# Fitting a nanobody to SdhE

The site on SdhE, an FAD assembly factor from Gammaproteobacteria, mixes acidic, polar and oily side chains across helices, loops and a short strand. Covering the oily groups is favorable, but covering their polar neighbors strips away water that a binder must replace with partners of its own.

Target sequence: MDSIKRARLGWRCRRGMRELDVLLMRYMDRDYERADAAEQAAFETLLDFQDPEILDLLTGRLTAQDVRLQDVVERLLSND

Starting nanobody: QVQLQESGGGLVQAGGSLRLSCAASGTTSSINATGWYRQAPGKERELVASIYSSGTTLYADSVKGRFTISRDNAKNTVYLQMNSLKPEDTAVYYCAVRTRNPRNPFGYDYYWGQGTQVTVSS

Here is the predicted structure of the unmutated complex.
Amino acid sequence: MDSIKRARLGWRCRRGMRELDVLLMRYMDRDYERADAAEQAAFETLLDFQDPEILDLLTGRLTAQDVRLQDVVERLLSND
Amino acid sequence: QVQLQESGGGLVQAGGSLRLSCAASGTTSSINATGWYRQAPGKERELVASIYSSGTTLYADSVKGRFTISRDNAKNTVYLQMNSLKPEDTAVYYCAVRTRNPRNPFGYDYYWGQGTQVTVSS
């Protein structure tokens, strides 16, 4: 992955909310480069959401219709 | 600066359908997301559905499978098709848009409609 692209994604992950920042940066460190292109695009789309929407996706109050977005949500919650 | 006009609310029997419309005017090219929210008496306002400029849609679990959010870009209008309505769906429904702030690419401005009443009788 292009180092400029990684830096830009890293900036988008830092939202100013500790719990959310930890999960988003963990995905970047653990999962992003290993994910297929569709999942990578879904993660980038999720970064466009409002913080309350991301939190509601994580708690199940909201559901994304795109199954690849739901795959990202499941990865974000996983402690493997 | 974006102005929103909501329409389509009303009284309907349980099991019925309504389509809400949210027409946007002004600097609409900056709109990143449009959402429908609802507030029942004595309850907090809650997000029902949102649609992003990418086409991505999100739904509250309580309306999943019954409501559909969509956009007509030519008309700058976002719709909420509400099917299989229940008395629990009774609320004032608000349209809101989020616009990118040109002075801060990570900042957003929000604009709200005045609300439209939806009443579902049993």

Numbering runs sequentially along each chain, without an antibody scheme, and residues are the nanobody's unless assigned to the target. All structures and binding outcomes here are computed, not measured.

## Round 1: Tyr52Arg + Phe106Gly

Tyr52, in CDR2, lies against target Phe49 and Glu53 and hydrogen-bonds to the latter. Phe106, in CDR3, grazes target Arg12. Is Tyr52Arg + Phe106Gly a predicted upgrade?

Result: No, a large downgrade. No reliable pose emerges, and neither substitution can be singled out.

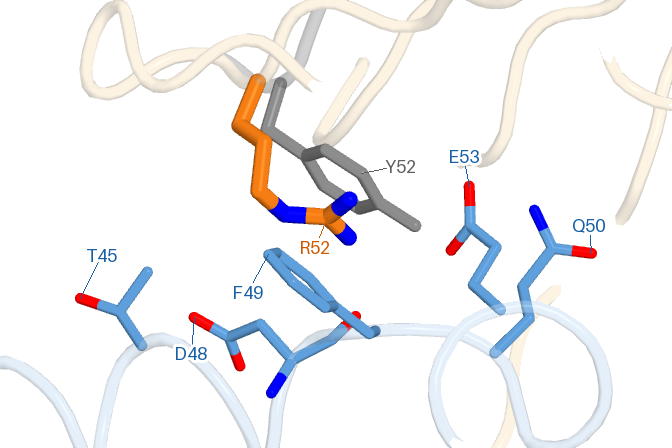
Tyr52Arg near target Phe49 and Glu53, with the old side chain gray, the new one orange and target residues blue. Throughout, dashed lines are the polar contacts of just the one model drawn; a bond that most other predictions lack is treated as absent in the text.

## Round 2: Ser50His

Ser50, in CDR2, hydrogen-bonds to target Glu53. Is Ser50His predicted to enhance affinity, reduce it or leave it unchanged?

Result: It sharply reduces predicted affinity, leaving the pose uncertain. A rigid ring may fit poorly where the small hydroxyl meets the acid.

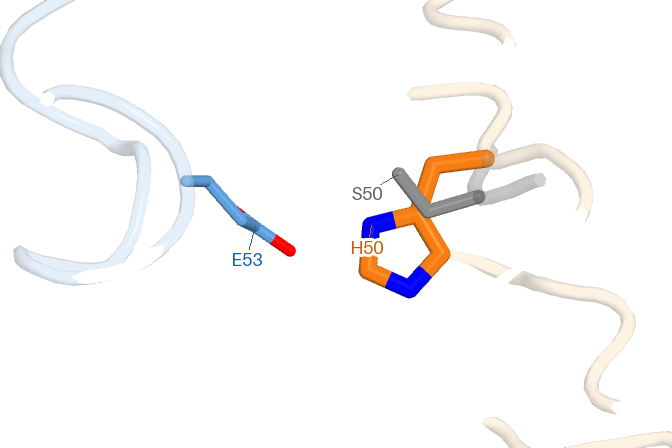
Ser50His beside target Glu53.

## Round 3: Asn32Tyr + Tyr52Arg

Asn32, in CDR1, brushes target Asp48, while Tyr52 engages target Phe49 and Glu53. Is Asn32Tyr + Tyr52Arg deleterious to modelled binding?

Result: Yes, severely. The complex cannot be placed reliably. Tyr52Arg, shared with round 1, is a suspect but is not isolated.

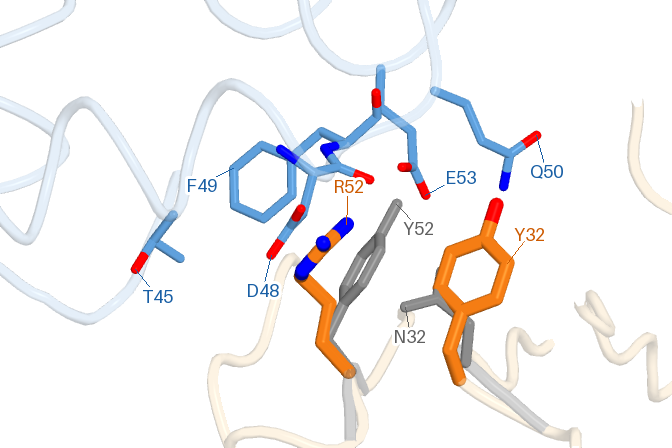
Asn32Tyr + Tyr52Arg laid onto the earlier pose, near target Asp48, Phe49 and Glu53.

## Round 4: Ala33Asn + Tyr52Arg

Ala33, in CDR1, has no lasting target contact, unlike Tyr52. Is the target expected to be bound less tightly after Ala33Asn + Tyr52Arg?

Result: Yes, far less tightly, with no dependable pose. Losing the tyrosine again offers a plausible explanation.

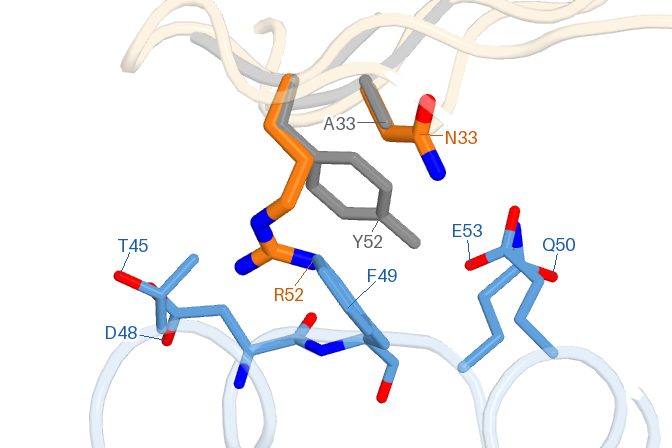
Ala33Asn + Tyr52Arg laid onto the earlier pose, near target Phe49 and Glu53.

## Round 5: Phe106Pro

Phe106 only skims target Arg12. Does the modelled Phe106Pro variant hold onto the target as well as before?

Result: Yes, and even better, so it becomes the current lead. Pro106 makes no steady contact, and Tyr110 loses its hydrogen bond and packing with target Gln50. The contacts do not explain the gain, though proline may usefully stiffen CDR3.

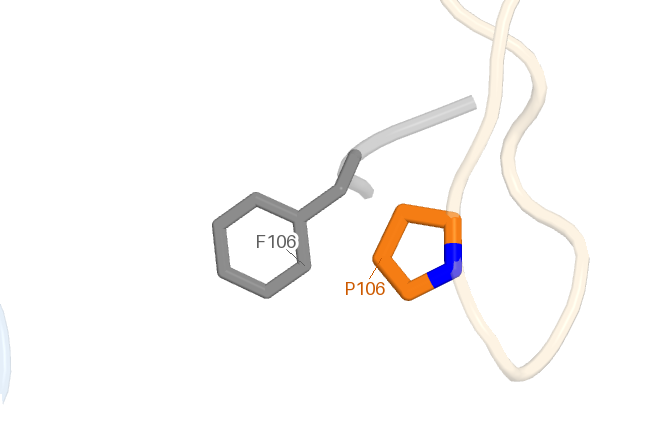
Phe106Pro with the old binder laid onto the new pose and no target residue close enough to draw.

## Round 6: Ser50Thr + Leu58Ser

Ser50 bonds to target Glu53, and Leu58, in CDR2, rests on target Phe49, Glu53 and Ala64. Is Ser50Thr + Leu58Ser a predicted upgrade?

Result: No, a steep downgrade without a trustworthy pose. Serine probably leaves the oily patch poorly covered, but the threonine may contribute too.

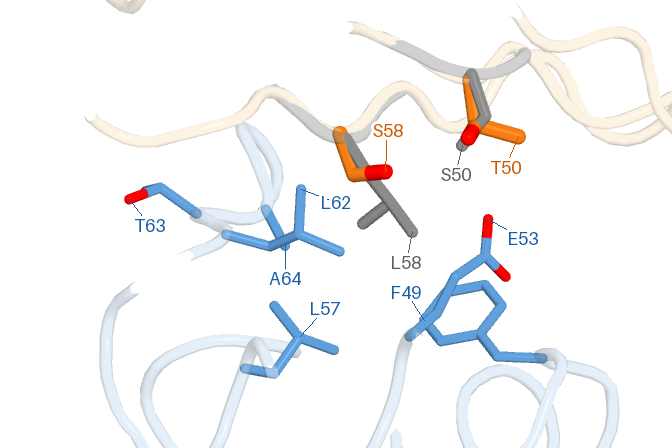
Ser50Thr + Leu58Ser laid onto the earlier pose, near target Phe49, Glu53 and Ala64.

## Round 7: Leu58Phe + Tyr110Val

Leu58 covers that same patch, while Tyr110, in CDR3, now just brushes target Gln50. How does Leu58Phe + Tyr110Val classify in predicted affinity?

Result: Strongly affinity-reducing, with no settled pose. Phenylalanine may be the wrong shape for leucine's space, although the two effects cannot be separated.

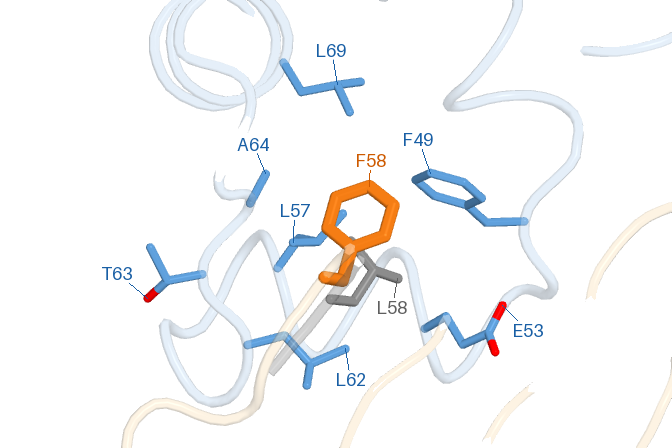
Leu58Phe among target Phe49, Glu53, Leu57 and Ala64.

## Round 8: Pro106Leu

Pro106 has no persistent target contact. Is Pro106Leu predicted to be deleterious to binding?

Result: Yes, deleterious. Leucine makes no steady contact either, which suggests that proline's advantage comes from shaping the loop.

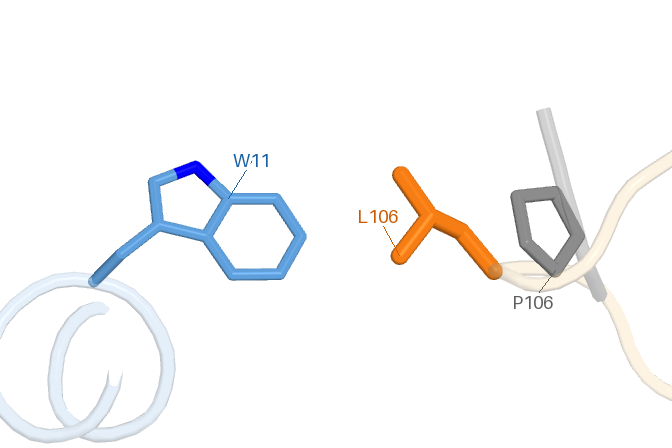
Pro106Leu near target Trp11.

## Round 9: Ser54Asp

Ser54, in CDR2, makes no regular contact with the target. Is binding expected to be less tight after Ser54Asp?

Result: Yes, much less tight. Asp54 only grazes target Thr45, which explains little. Added negative charge may be unwelcome near an acidic surface.

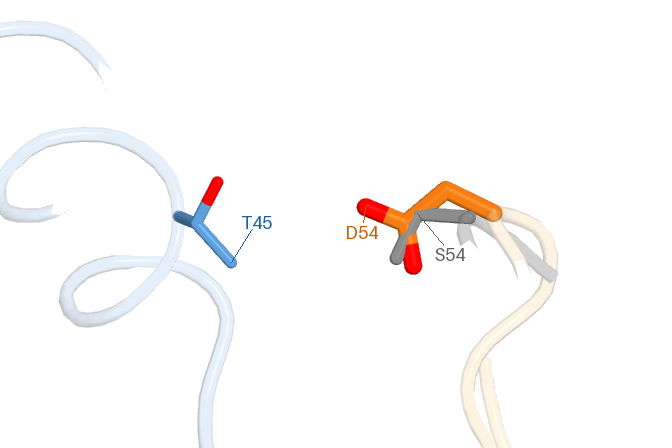
Ser54Asp beside target Thr45.

## Round 10: Ser50Lys

Ser50 still hydrogen-bonds to target Glu53. Does the Ser50Lys variant hold on as well in the prediction?

Result: Yes, and better, making it the current lead. Lys50 lies along target Glu53, forms a salt bridge with it and hydrogen-bonds to target Gln50. Tyr52 stops packing against that glutamate but keeps its hydrogen bond. Lysine likely supplies the flexible reach and full positive charge that histidine lacks.

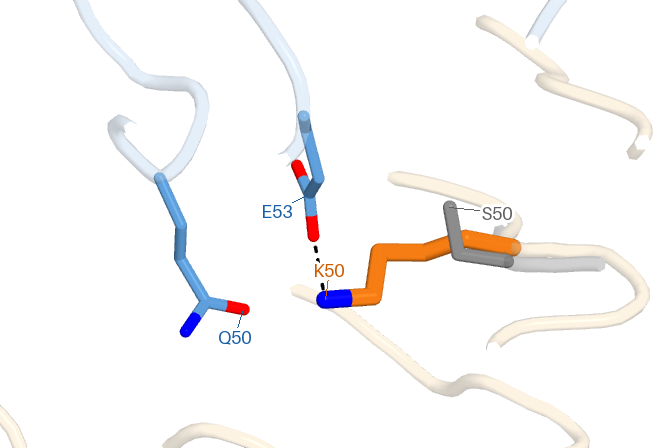
Ser50Lys with target Gln50 and Glu53.

## Round 11: Ser54Asp

Ser54 remains without a steady partner, now in a design carrying Lys50. Is Ser54Asp a predicted upgrade here?

Result: No, more of a sidegrade, and it is not kept. Asp54 again grazes target Thr45, while target Asp48 gains a salt bridge from Arg98 and a hydrogen bond from Tyr108. Lys50 may offset the charge or secure the pose enough to absorb the penalty seen in round 9.

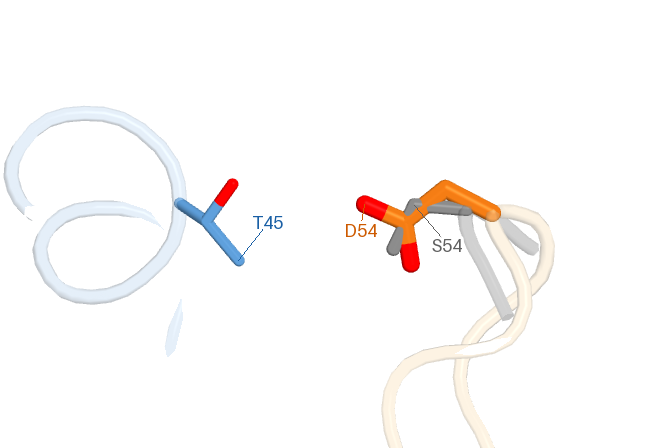
Ser54Asp near target Thr45.

## Round 12: Tyr52Gly + Tyr59Phe

Tyr52 rests on target Phe49 and bonds to target Glu53. Tyr59, in CDR2, pairs backbone to backbone with target Thr63 and leans on target Gln65. Does Tyr52Gly + Tyr59Phe enhance, reduce or preserve predicted affinity?

Result: It greatly reduces it, and no credible pose remains. Removing the whole side chain at 52 seems likelier to matter than removing a hydroxyl at 59, but neither is isolated.

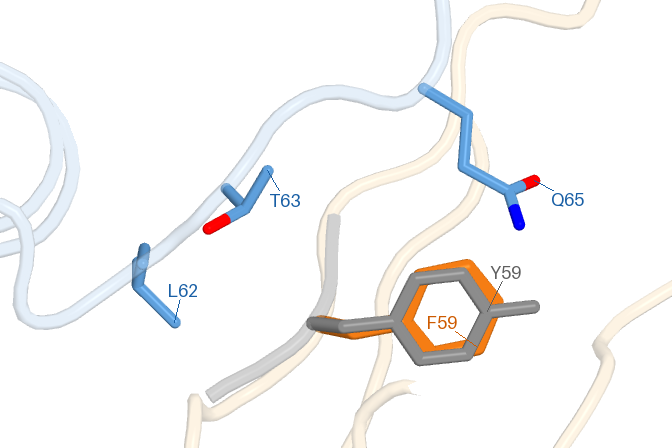
Tyr59Phe near target Leu62, Thr63 and Gln65.

## Round 13: Tyr52Arg

Tyr52 offers its ring to target Phe49 and its hydroxyl to target Glu53. Is Tyr52Arg alone deleterious to modelled binding?

Result: Yes, severely, with no reliable pose. Arginine could in principle pair with the acid, but probably cannot reproduce the ring's fit. This substitution may also suffice to explain rounds 1, 3 and 4.

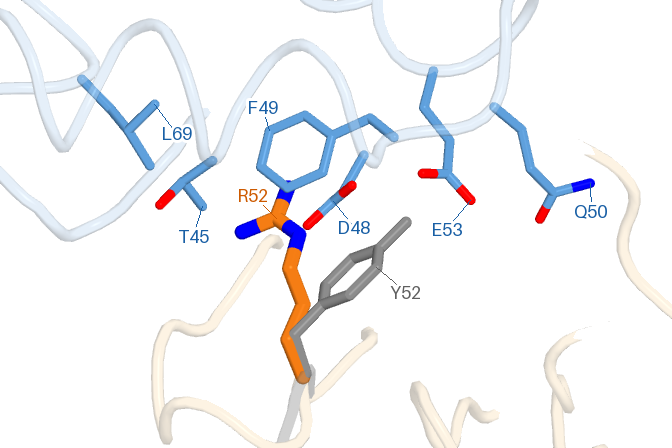
Tyr52Arg laid onto the earlier pose, near target Phe49 and Glu53.

## Round 14: Thr57Tyr

Thr57, in CDR2, shares a backbone hydrogen bond with target Gln65. Is the target expected to be bound less tightly after Thr57Tyr?

Result: No, about equally tightly, so the current lead stands. Tyr57 keeps the backbone bond and packs against target Gln65, while Tyr59 ceases to, perhaps an even trade. Asn32, Arg98 and Tyr108 gain polar contacts with target Asp48 without evident benefit.

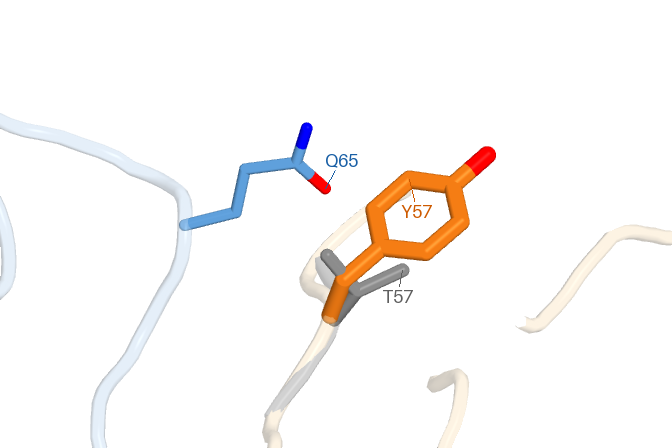
Thr57Tyr beside target Gln65.

## Round 15: Ser54Thr

Ser54 has no stable target contact. Does the modelled Ser54Thr variant hold on as well as before?

Result: Yes, just about as well, and serine stays. Threonine also finds no steady partner, so its extra methyl group apparently matters little.

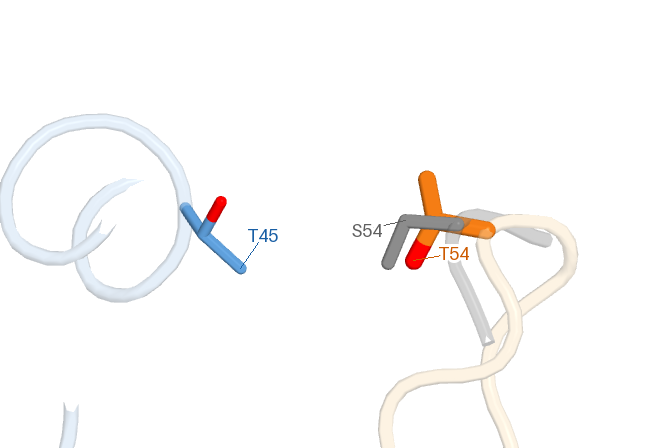
Ser54Thr near target Thr45.

## Round 16: Tyr59Glu

Tyr59 meets target Thr63 through its backbone and packs against target Gln65. Is Tyr59Glu a predicted upgrade?

Result: No, a sidegrade, and tyrosine stays. Glu59 retains the backbone bond and hydrogen-bonds to target Gln65, while framework Lys64 loses its packing on target Thr63. The backbone seems to matter more here than the ring.

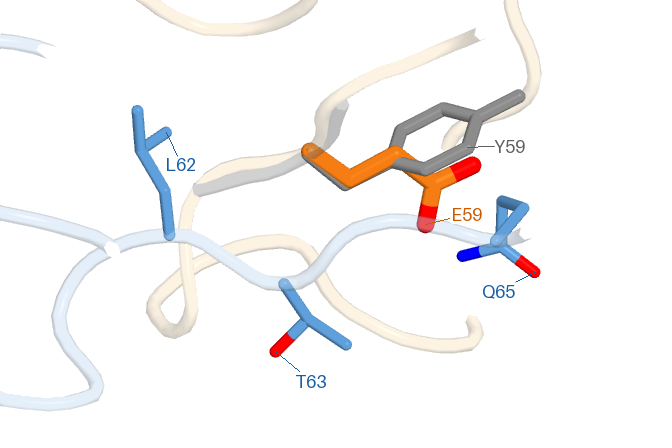
Tyr59Glu with target Leu62, Thr63 and Gln65.

## Round 17: Tyr52Met

Tyr52 still bridges target Phe49 and Glu53. How does Tyr52Met classify in predicted affinity?

Result: Strongly affinity-reducing. Met52 packs against target Asp48 and Phe49, but the hydrogen bond to target Glu53 is gone. Thr56, Leu58 and Asp61 lose some packing, and new hydrogen bonds from Thr57 to target Gln65 and Tyr110 to target Gln50 do not compensate. Oily bulk alone appears insufficient.

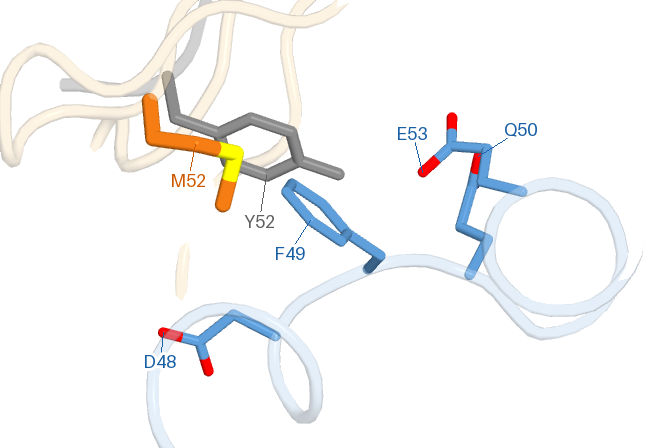
Tyr52Met among target Asp48, Phe49, Gln50 and Glu53.

## Round 18: Thr57Val + Tyr110His

Thr57 bonds to the backbone of target Gln65, and Tyr110 lightly touches target Gln50. Is Thr57Val + Tyr110His predicted to be deleterious?

Result: No, it is advantageous and becomes the current lead. Val57 keeps the backbone bond and takes over packing against target Gln65 from Tyr59, while His110 only brushes target Gln50. Valine favors strand conformations, which may help, but Tyr57 makes similar contacts without a gain, and neither substitution can be credited alone.

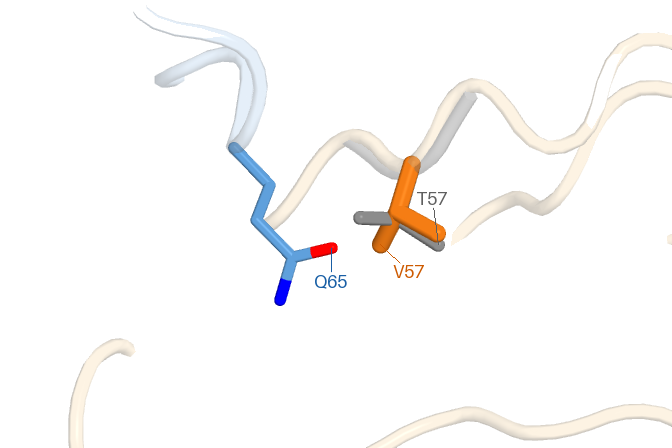
Thr57Val beside target Gln65.

## The best design

The best design carries Ser50Lys + Thr57Val + Phe106Pro + Tyr110His. Its modelled interface is confident, and it is predicted to bind far better than the start.

Final sequence: QVQLQESGGGLVQAGGSLRLSCAASGTTSSINATGWYRQAPGKERELVAKIYSSGTVLYADSVKGRFTISRDNAKNTVYLQMNSLKPEDTAVYYCAVRTRNPRNPPGYDHYWGQGTQVTVSS

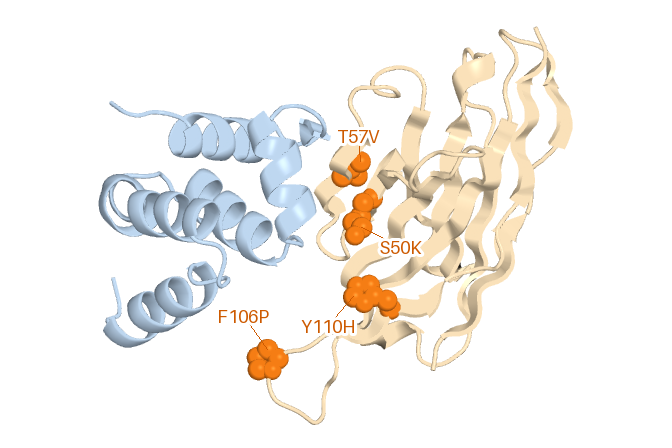
The final complex, with the target pale blue, the binder pale orange and side chains that differ from the start as orange spheres.

## What this target wants

The predictions favor an interface carried by CDR2 and centered on target Phe49 and Glu53. Position 50 does best with a long, positive lysine that reaches target Glu53 and Gln50. Position 52 calls for tyrosine, combining a ring with a hydrogen-bond donor. Leu58 covers target Phe49, Leu57 and Ala64 and is worth keeping, although its replacements appear only in pairs.

Positions 57, 59 and 61 bond to the backbone of target Gln65, Thr63 and Arg61, respectively, and the first two tolerate quite different side chains. Thr56, framework Leu47 and Lys64 add packing, and Arg98 bonds to the backbone of target Asp48. In CDR3, the predictions prefer proline at 106, and His110 is supported only together with Val57.

They argue against replacing Tyr52, placing histidine at 50, or putting an acid at 54 without Lys50. Extra contacts with target Asp48 bring no predicted gain in these designs.